# Designing a minibinder for acyl carrier protein

The target is an acyl carrier protein from Chitinophagaceae.

Target sequence: MRKTKKEFAFHFPLKHKVVRELKIVTEHIGDLEIEGVGYFNSNASLLDIFDRFDVDIDFVKWNGTDIKPVLEVTGAMDEITEAAIRYFAQTFENGFKKAA

Starting binder sequence: VPALSPAKLRRRAARERREERGESWDGFHIDDPMIFKLLIELLRAARAGDEAGMRRALRRLRERFEELRRQ

Co-folded model of the target and the binder:
Amino acid sequence: MRKTKKEFAFHFPLKHKVVRELKIVTEHIGDLEIEGVGYFNSNASLLDIFDRFDVDIDFVKWNGTDIKPVLEVTGAMDEITEAAIRYFAQTFENGFKKAA
Amino acid sequence: VPALSPAKLRRRAARERREERGESWDGFHIDDPMIFKLLIELLRAARAGDEAGMRRALRRLRERFEELRRQ
Repeated sequence: MRKTKKEFAFHFPLKHKVVRELKIVTEHIGDLEIEGVGYFNSNASLLDIFDRFDVDIDFVKWNGTDIKPVLEVTGAMDEITEAAIRYFAQTFENGFKKAA
Repeated sequence: VPALSPAKLRRRAARERREERGESWDGFHIDDPMIFKLLIELLRAARAGDEAGMRRALRRLRERFEELRRQ
């Protein structure tokens, strides 16, 4: 069984929803800088990216401050991990197409 | 289908709950005003090198998240 691993980094929007005068307003308040190591498992199911790809998140920074400890306490790291897997899978497949 | 690790099962369940609510995933959303305020306080303390302020903000963030989870 062979697994490929690669480092990754990307930005993921951080948004704040508020209710103002009976309206929901979404504000983009910066990006999360997410860095880590991604893994591709060629022996996994062909259809589910969450079986073919996984990641280890090293940092989740907002304006230079690592907020991963906050995200871990709340379970929000699961959402961040999903976003990172989607990014890694897309980037991995694009890199494969360019090498062909 | 191979058995999933506990972490993968947890993530799948969380993903399914979000999808049931019809939420698009275009960013990480903070809906609670107190969480947002505390994140700002954490950032401010970090920029000032205020380690005690950072610890206070993190403690309050943990407490607020636990409070919201019980609701």

Every structure described here, like every gain, loss or lack of change in binding, is computed rather than measured.

## Round 1: R18Y, F36N and I40V

Problem: Binder R18, in helix 1, forms a salt bridge with target E82. In helix 2, F36 rests on target H16 and I29, and I40 on target W62. What do R18Y, F36N and I40V do together?

Solution: Predicted binding is weaker, so the starting design stays. The variant cannot be placed reliably on the target, leaving its contacts unknown. Removing a charge and shrinking two hydrophobic side chains may each contribute.

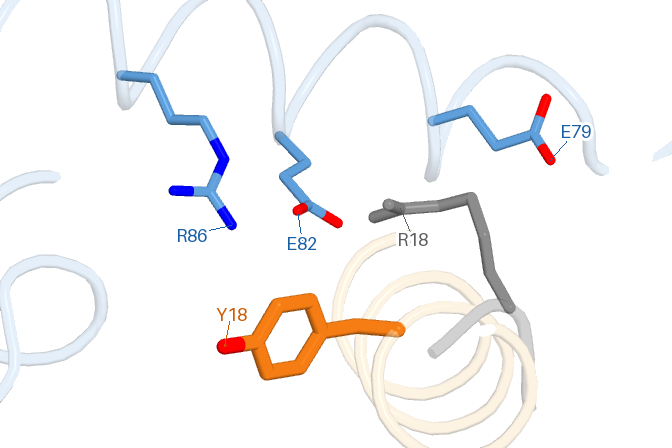
R18Y, overlaid on the starting pose near target E79, E82 and R86, with the old side chain gray, the new one orange and target residues blue. Only one of the repeated predictions is pictured each time, with dashes for its possible hydrogen bonds; a bond that most other predictions lack is treated as absent in the text.

## Round 2: L42W

Problem: Binder L42, in helix 2, lies against target T65. How does the single substitution L42W fare?

Solution: It is predicted to improve binding greatly, and the variant becomes the best design so far. W42 keeps target T65 and also reaches I67, P69 and V70, so its broad ring probably buries hydrophobic surface that leucine leaves open. Binder L39 gains target I67 and V70, and binder R47 hydrogen-bonds to the backbone of target N63, though a few contacts elsewhere disappear.

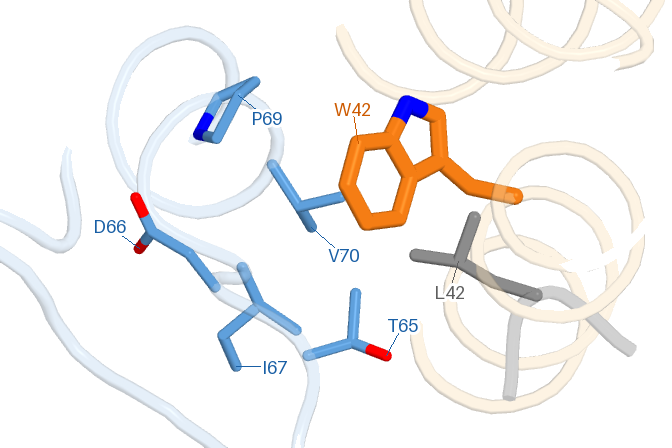
L42W beside target T65, D66, I67, P69 and V70.

## Round 3: W25H, D26Y and L58Y

Problem: In the binder's loop, W25 touches target R86 and D26 forms a salt bridge with target K15. L58, in helix 3, meets target P69, V70 and V73. What follows from W25H, D26Y and L58Y?

Solution: The variant is expected to be a much weaker binder and is set aside. H25 has no lasting contact, Y26 trades the salt bridge for target F12, P13 and a backbone hydrogen bond to K15, and Y58 retains only target V73. Tyrosine may fit poorly at 58, but its effect is not isolated.

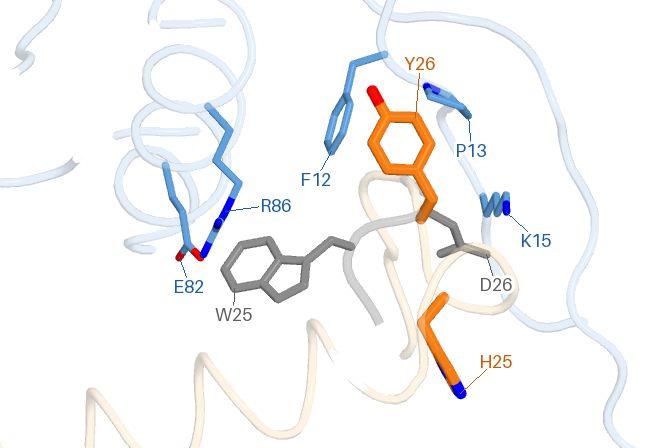
D26Y and W25H with target F12, P13, K15, E82 and R86.

## Round 4: F28I, L39M and R62P

Problem: Binder loop residue F28 sits among target F12, L14, L32, L71, A76, E79 and I80. L39, in helix 2, contacts target W62, I67 and V70, and R62, in helix 3, touches target V73. How do F28I, L39M and R62P affect binding?

Solution: They are expected to reduce affinity sharply, and none is kept. I28 loses target L71 and A76, while M39 holds only target V70. P62 still touches target V73, but proline may distort helix 3, compounding the thinner packing.

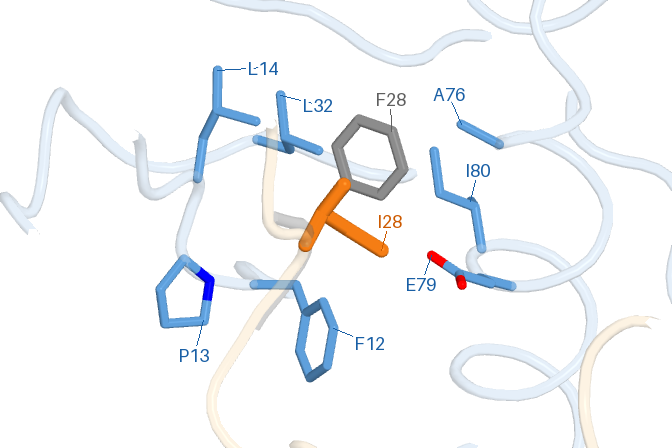
F28I among target F12, P13, L14, L32, A76, E79 and I80.

## Round 5: F28L, L43V and F65V

Problem: Binder F28 fills that same pocket, its backbone hydrogen-bonded to target P13 and K15. L43, in helix 2, touches target W62 and T65, and F65, in helix 3, touches target T74 and G75. What happens with F28L, L43V and F65V?

Solution: This variant is expected to be a stronger binder and becomes the best design so far, carrying all three substitutions alongside L42W. L28 keeps the backbone bonds but loses target L71 and I80, V43 keeps its partners, and V65 retains target T74. The contacts do not explain the gain, and no single substitution can be credited.

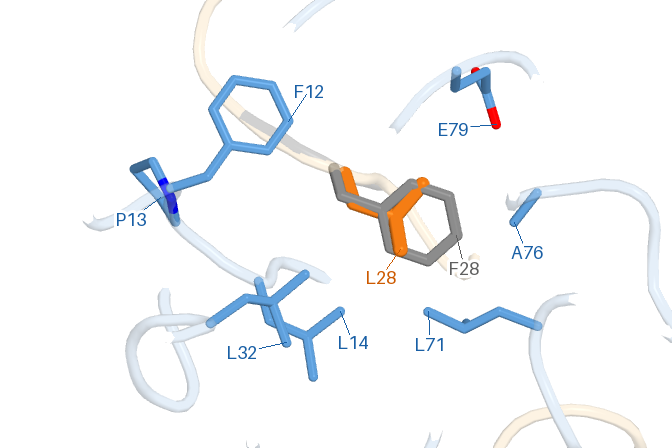
F28L among target F12, P13, L14, L32, L71, A76 and E79.

## Round 6: K8E, G27A and R47Y

Problem: Binder K8, in helix 1, grazes target F50, D51 and D54, and loop residue G27 grazes target F12 and P13. R47, in helix 2, hydrogen-bonds to target T65 and the N63 backbone. What do K8E, G27A and R47Y do?

Solution: Predicted binding is about the same, so the best design so far stands. E8 approaches the like charge of target D51, Y47 has no stable partner, and binder D26 loses its salt bridge. A27 now presses on target P13 and K15, which may compensate, or the losses may simply matter little.

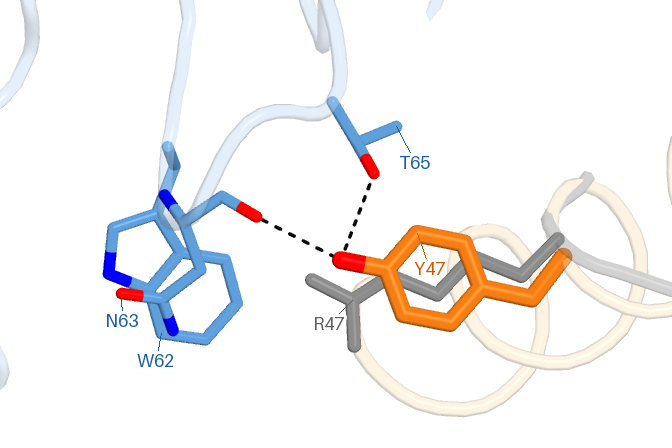
R47Y near target W62, N63 and T65.

## Round 7: W25P

Problem: Binder loop residue W25 lies against target E82 and R86. What is the effect of W25P?

Solution: Expected affinity hardly changes, and the substitution is not adopted. P25 only brushes target F12, suggesting that the tryptophan's contacts add little.

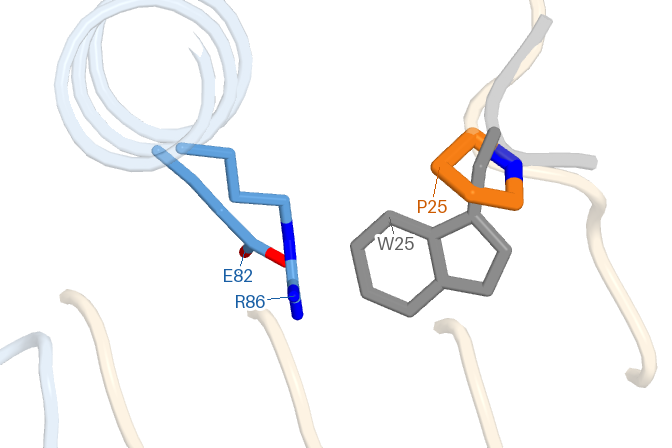
W25P with target E82 and R86.

## Round 8: I30E, R47H and L61W

Problem: Binder loop residue I30 touches target L14 and shares a backbone hydrogen bond with K15. Binder R47 bonds to target N63 and T65, and L61, in helix 3, contacts target V70. How do I30E, R47H and L61W fare?

Solution: They are predicted to impair binding severely and are dropped. The variant has no trustworthy position on the target. A charge beside hydrophobic target L14 and extra bulk at binder position 61 are both plausible causes.

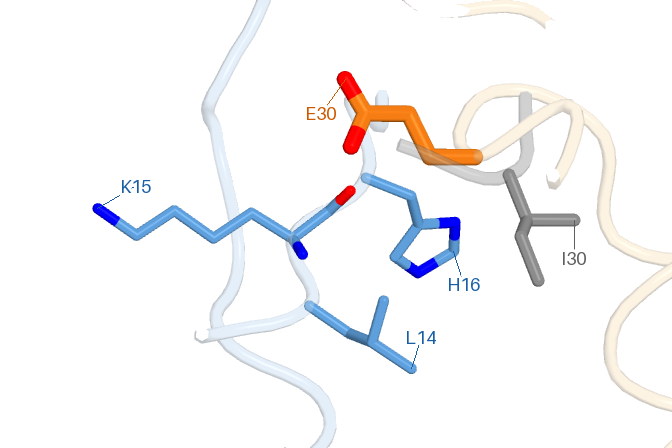
I30E near target L14, K15 and H16.

## Round 9: R47Q

Problem: Binder R47 hydrogen-bonds to target T65 and the backbone of N63. What does R47Q do alone?

Solution: It is predicted to leave binding essentially unchanged, and R47 stays. Q47 bonds only to target T65, so the positive charge and the bond to N63 both appear dispensable.

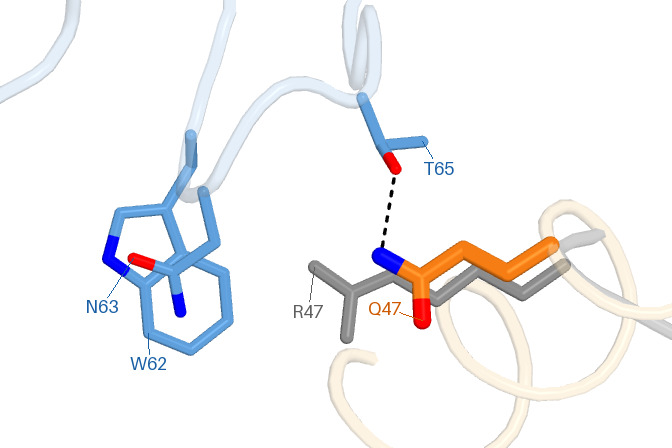
R47Q beside target W62, N63 and T65.

## Round 10: L61Y

Problem: In helix 3, binder L61 rests against target V70. How does L61Y change binding?

Solution: The substitution is expected to reduce affinity, so leucine remains. Y61 reaches target V73 and T74 as well as V70, while binder W42 loses target D66. The larger ring may shift how the helices sit, so touching more residues need not mean a better fit.

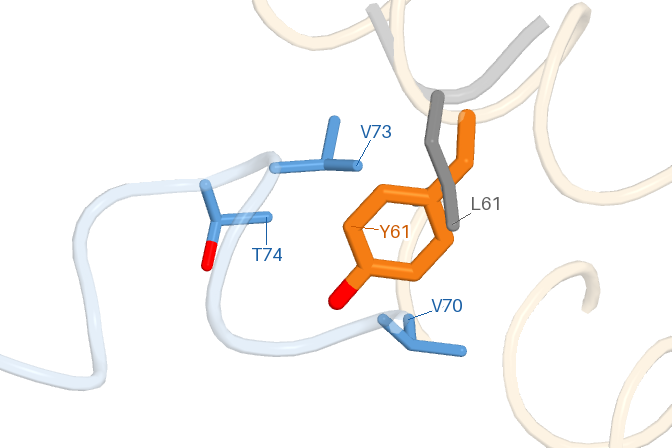
L61Y against target V70, V73 and T74.

## Round 11: D31Q, I35T and F36S

Problem: Binder loop residue D31 forms a salt bridge with target K17. In helix 2, I35 skims target T74, and F36 covers target H16, I29 and W62. What comes of D31Q, I35T and F36S?

Solution: Predicted binding holds steady, and the variant is not carried forward. Q31 hydrogen-bonds to target K17, S36 does so to target H16, and T35 still skims target T74. These bonds, with a new backbone bond from binder I30 to target K17, may offset the lost aromatic packing.

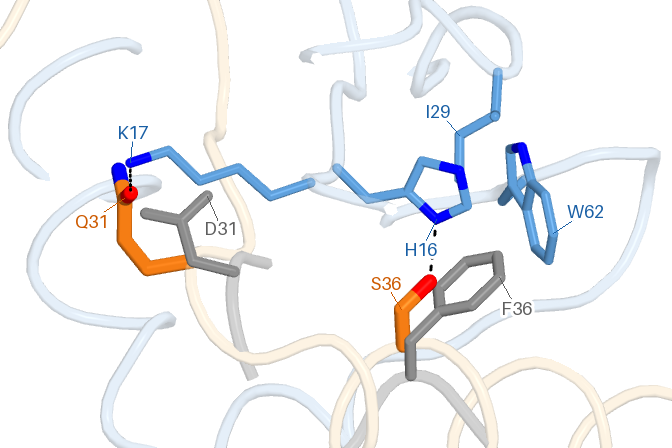
F36S and D31Q with target H16, K17, I29 and W62.

## Round 12: E23R, I35T and L61W

Problem: Binder loop residue E23 has no regular partner, I35 lightly touches target T74, and L61 contacts target V70. What do E23R, I35T and L61W do?

Solution: The result is expected to be a weaker binder and is discarded. R23 just reaches target E79, and T35 makes no lasting contact. W61 spreads over target V70, V73 and T74, while binder L28, L39 and W42 each give up some packing. The resemblance to L61Y points to bulk at 61 as the likely cause.

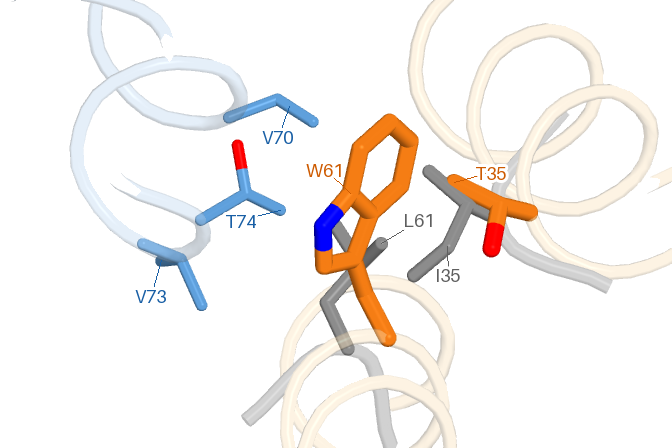
L61W and I35T near target V70, V73 and T74.

## Round 13: L28W

Problem: Binder L28 nestles among target F12, L14, L32, A76 and E79. How does this pocket respond to L28W?

Solution: Affinity is expected to be similar, and L28 is retained. W28 preserves the backbone bonds to target P13 and K15 and gains L71, but loses F12 and E79. The pocket seems to accept a larger side chain without rewarding it.

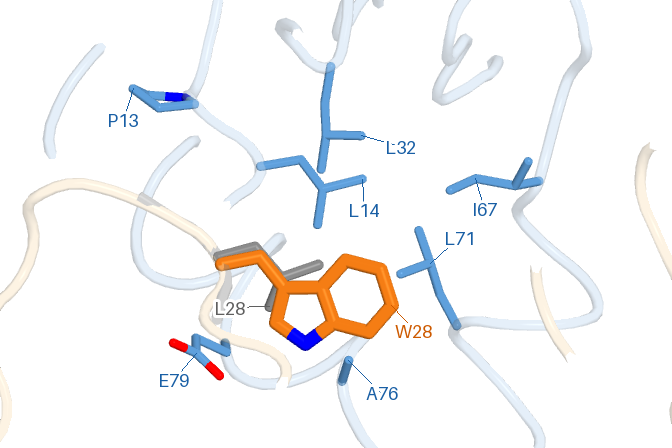
L28W among target P13, L14, L32, I67, L71, A76 and E79.

## Round 14: R10Q

Problem: Binder R10, in helix 1, forms a salt bridge with target D78. What happens with R10Q?

Solution: No real change in binding is predicted, and R10 stays. Q10 scarcely reaches target D78. The bridge may be worth little because water competes for both charges.

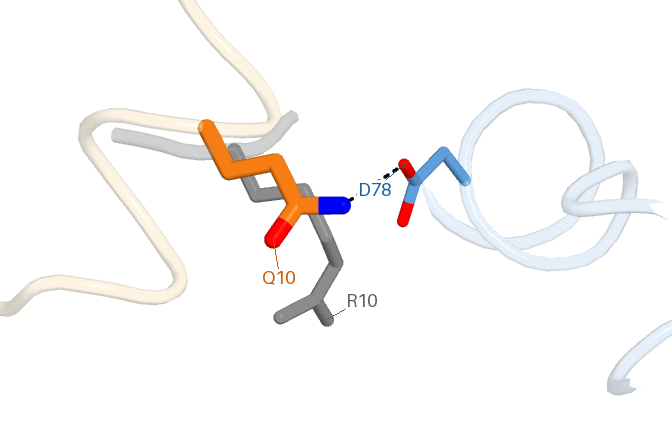
R10Q beside target D78.

## Round 15: A14H, D26W and V43F

Problem: Binder A14, in helix 1, has no consistent target contact. D26 pairs with target K15, and V43 touches target W62 and T65. What is the effect of A14H, D26W and V43F?

Solution: The variant is expected to be a comparable binder and is not adopted. H14 remains unengaged, and F43 adds target N63. W26 swaps the salt bridge for a backbone hydrogen bond to target K15 and packing against F10, F12, P13 and A83. Contacts lost by binder R15, R18 and F36 may cancel these gains.

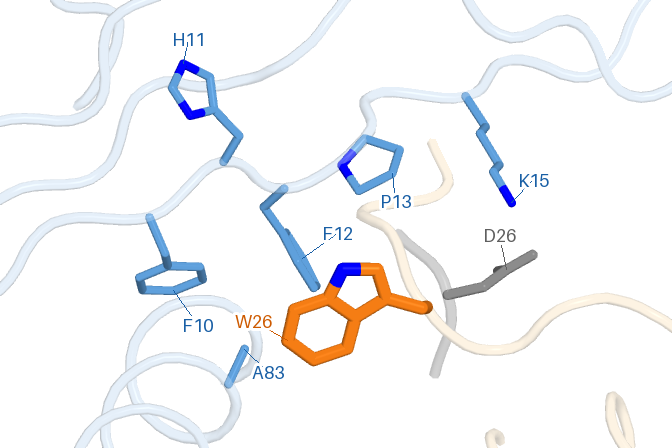
D26W with target F10, H11, F12, P13, K15 and A83.

## Round 16: W25Y

Problem: Binder W25 leans on target E82 and R86. How does W25Y, another aromatic residue, fare?

Solution: Predicted binding is much as before, so W25 remains. Y25 makes only glancing contact with target F12 and R86. As with proline, the loss of the tryptophan's packing appears to cost little.

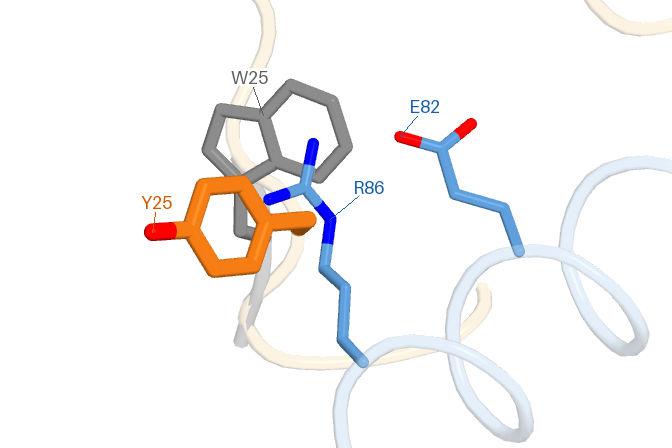
W25Y near target E82 and R86.

## Round 17: G27A

Problem: Binder loop residue G27 lies just within reach of target F12 and P13. What does G27A do alone?

Solution: It is expected to leave affinity about level, and glycine stays. A27 meets target P13 and K15, but binder D26 and H29 lose their hold on that lysine. The methyl group seems to exchange one set of contacts for another.

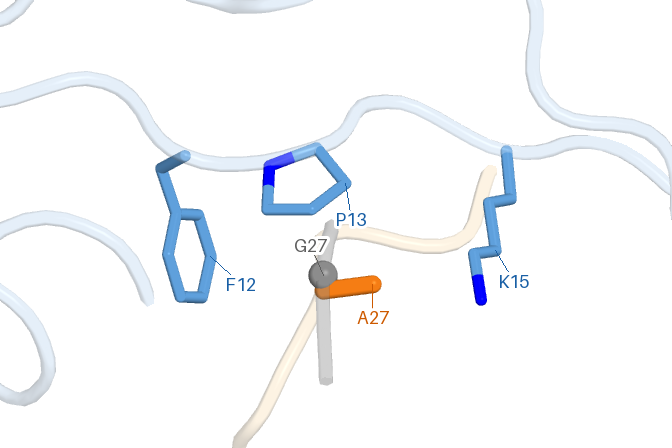
G27A beside target F12, P13 and K15.

## Round 18: R18K, L39G and R47N

Problem: Binder R18 forms salt bridges with target E79 and E82, L39 contacts target W62, I67 and V70, and R47 bonds to target N63 and T65. What follows from R18K, L39G and R47N?

Solution: Binding is predicted to be about the same, and none is kept. K18 retains the bridge to target E79, N47 bonds to target T65, and G39 hardly reaches target V70. New contacts from binder I30 and L58 may compensate, but they do not clearly explain why losing the leucine is tolerated.

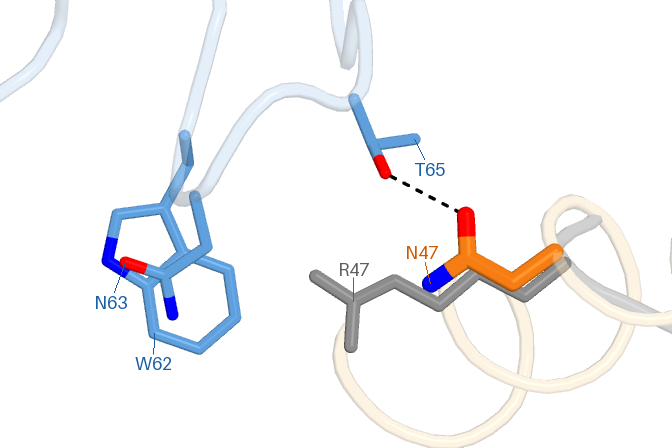
R47N near target W62, N63 and T65.

## The best design overall

The best design is the round 5 variant, with F28L, L42W, L43V and F65V. It is expected to be a much stronger binder than the starting design, and its interface is predicted with confidence.

Final binder sequence: VPALSPAKLRRRAARERREERGESWDGLHIDDPMIFKLLIEWVRAARAGDEAGMRRALRRLRERVEELRRQ

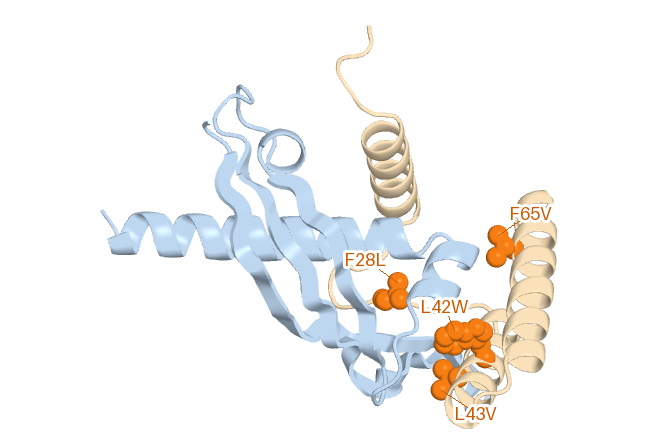
The whole final complex, with the target pale blue, the binder pale orange and the side chains that differ from the start as orange spheres.

## What this target wants from a binder

The predictions most clearly favor tryptophan at binder position 42, covering target I67, P69 and V70. They also favor a hydrophobic residue at 28, where leucine and tryptophan do about equally well beside target L14 and L32, and the backbone bonds to target P13 and K15. The best design keeps hydrophobic I30 nearby and has valines at 43 and 65, although their separate contributions are unknown.

In helix 3, leucine is favored over large aromatic residues at 61, and possibly at 58, both facing target V70. Glutamate at 30, proline at 62 and isoleucine at 28 deserve caution, though each appears only alongside other substitutions in a variant with much weaker predicted binding.

The arginines of helix 1 complement target D54, D78, E79 and E82, yet R10 can give up its charge at little predicted cost. Binder positions 25, 27 and 47 also tolerate substitution. Overall, the predictions favor hydrophobic side chains sized to their sites over simply adding bulk or contacts.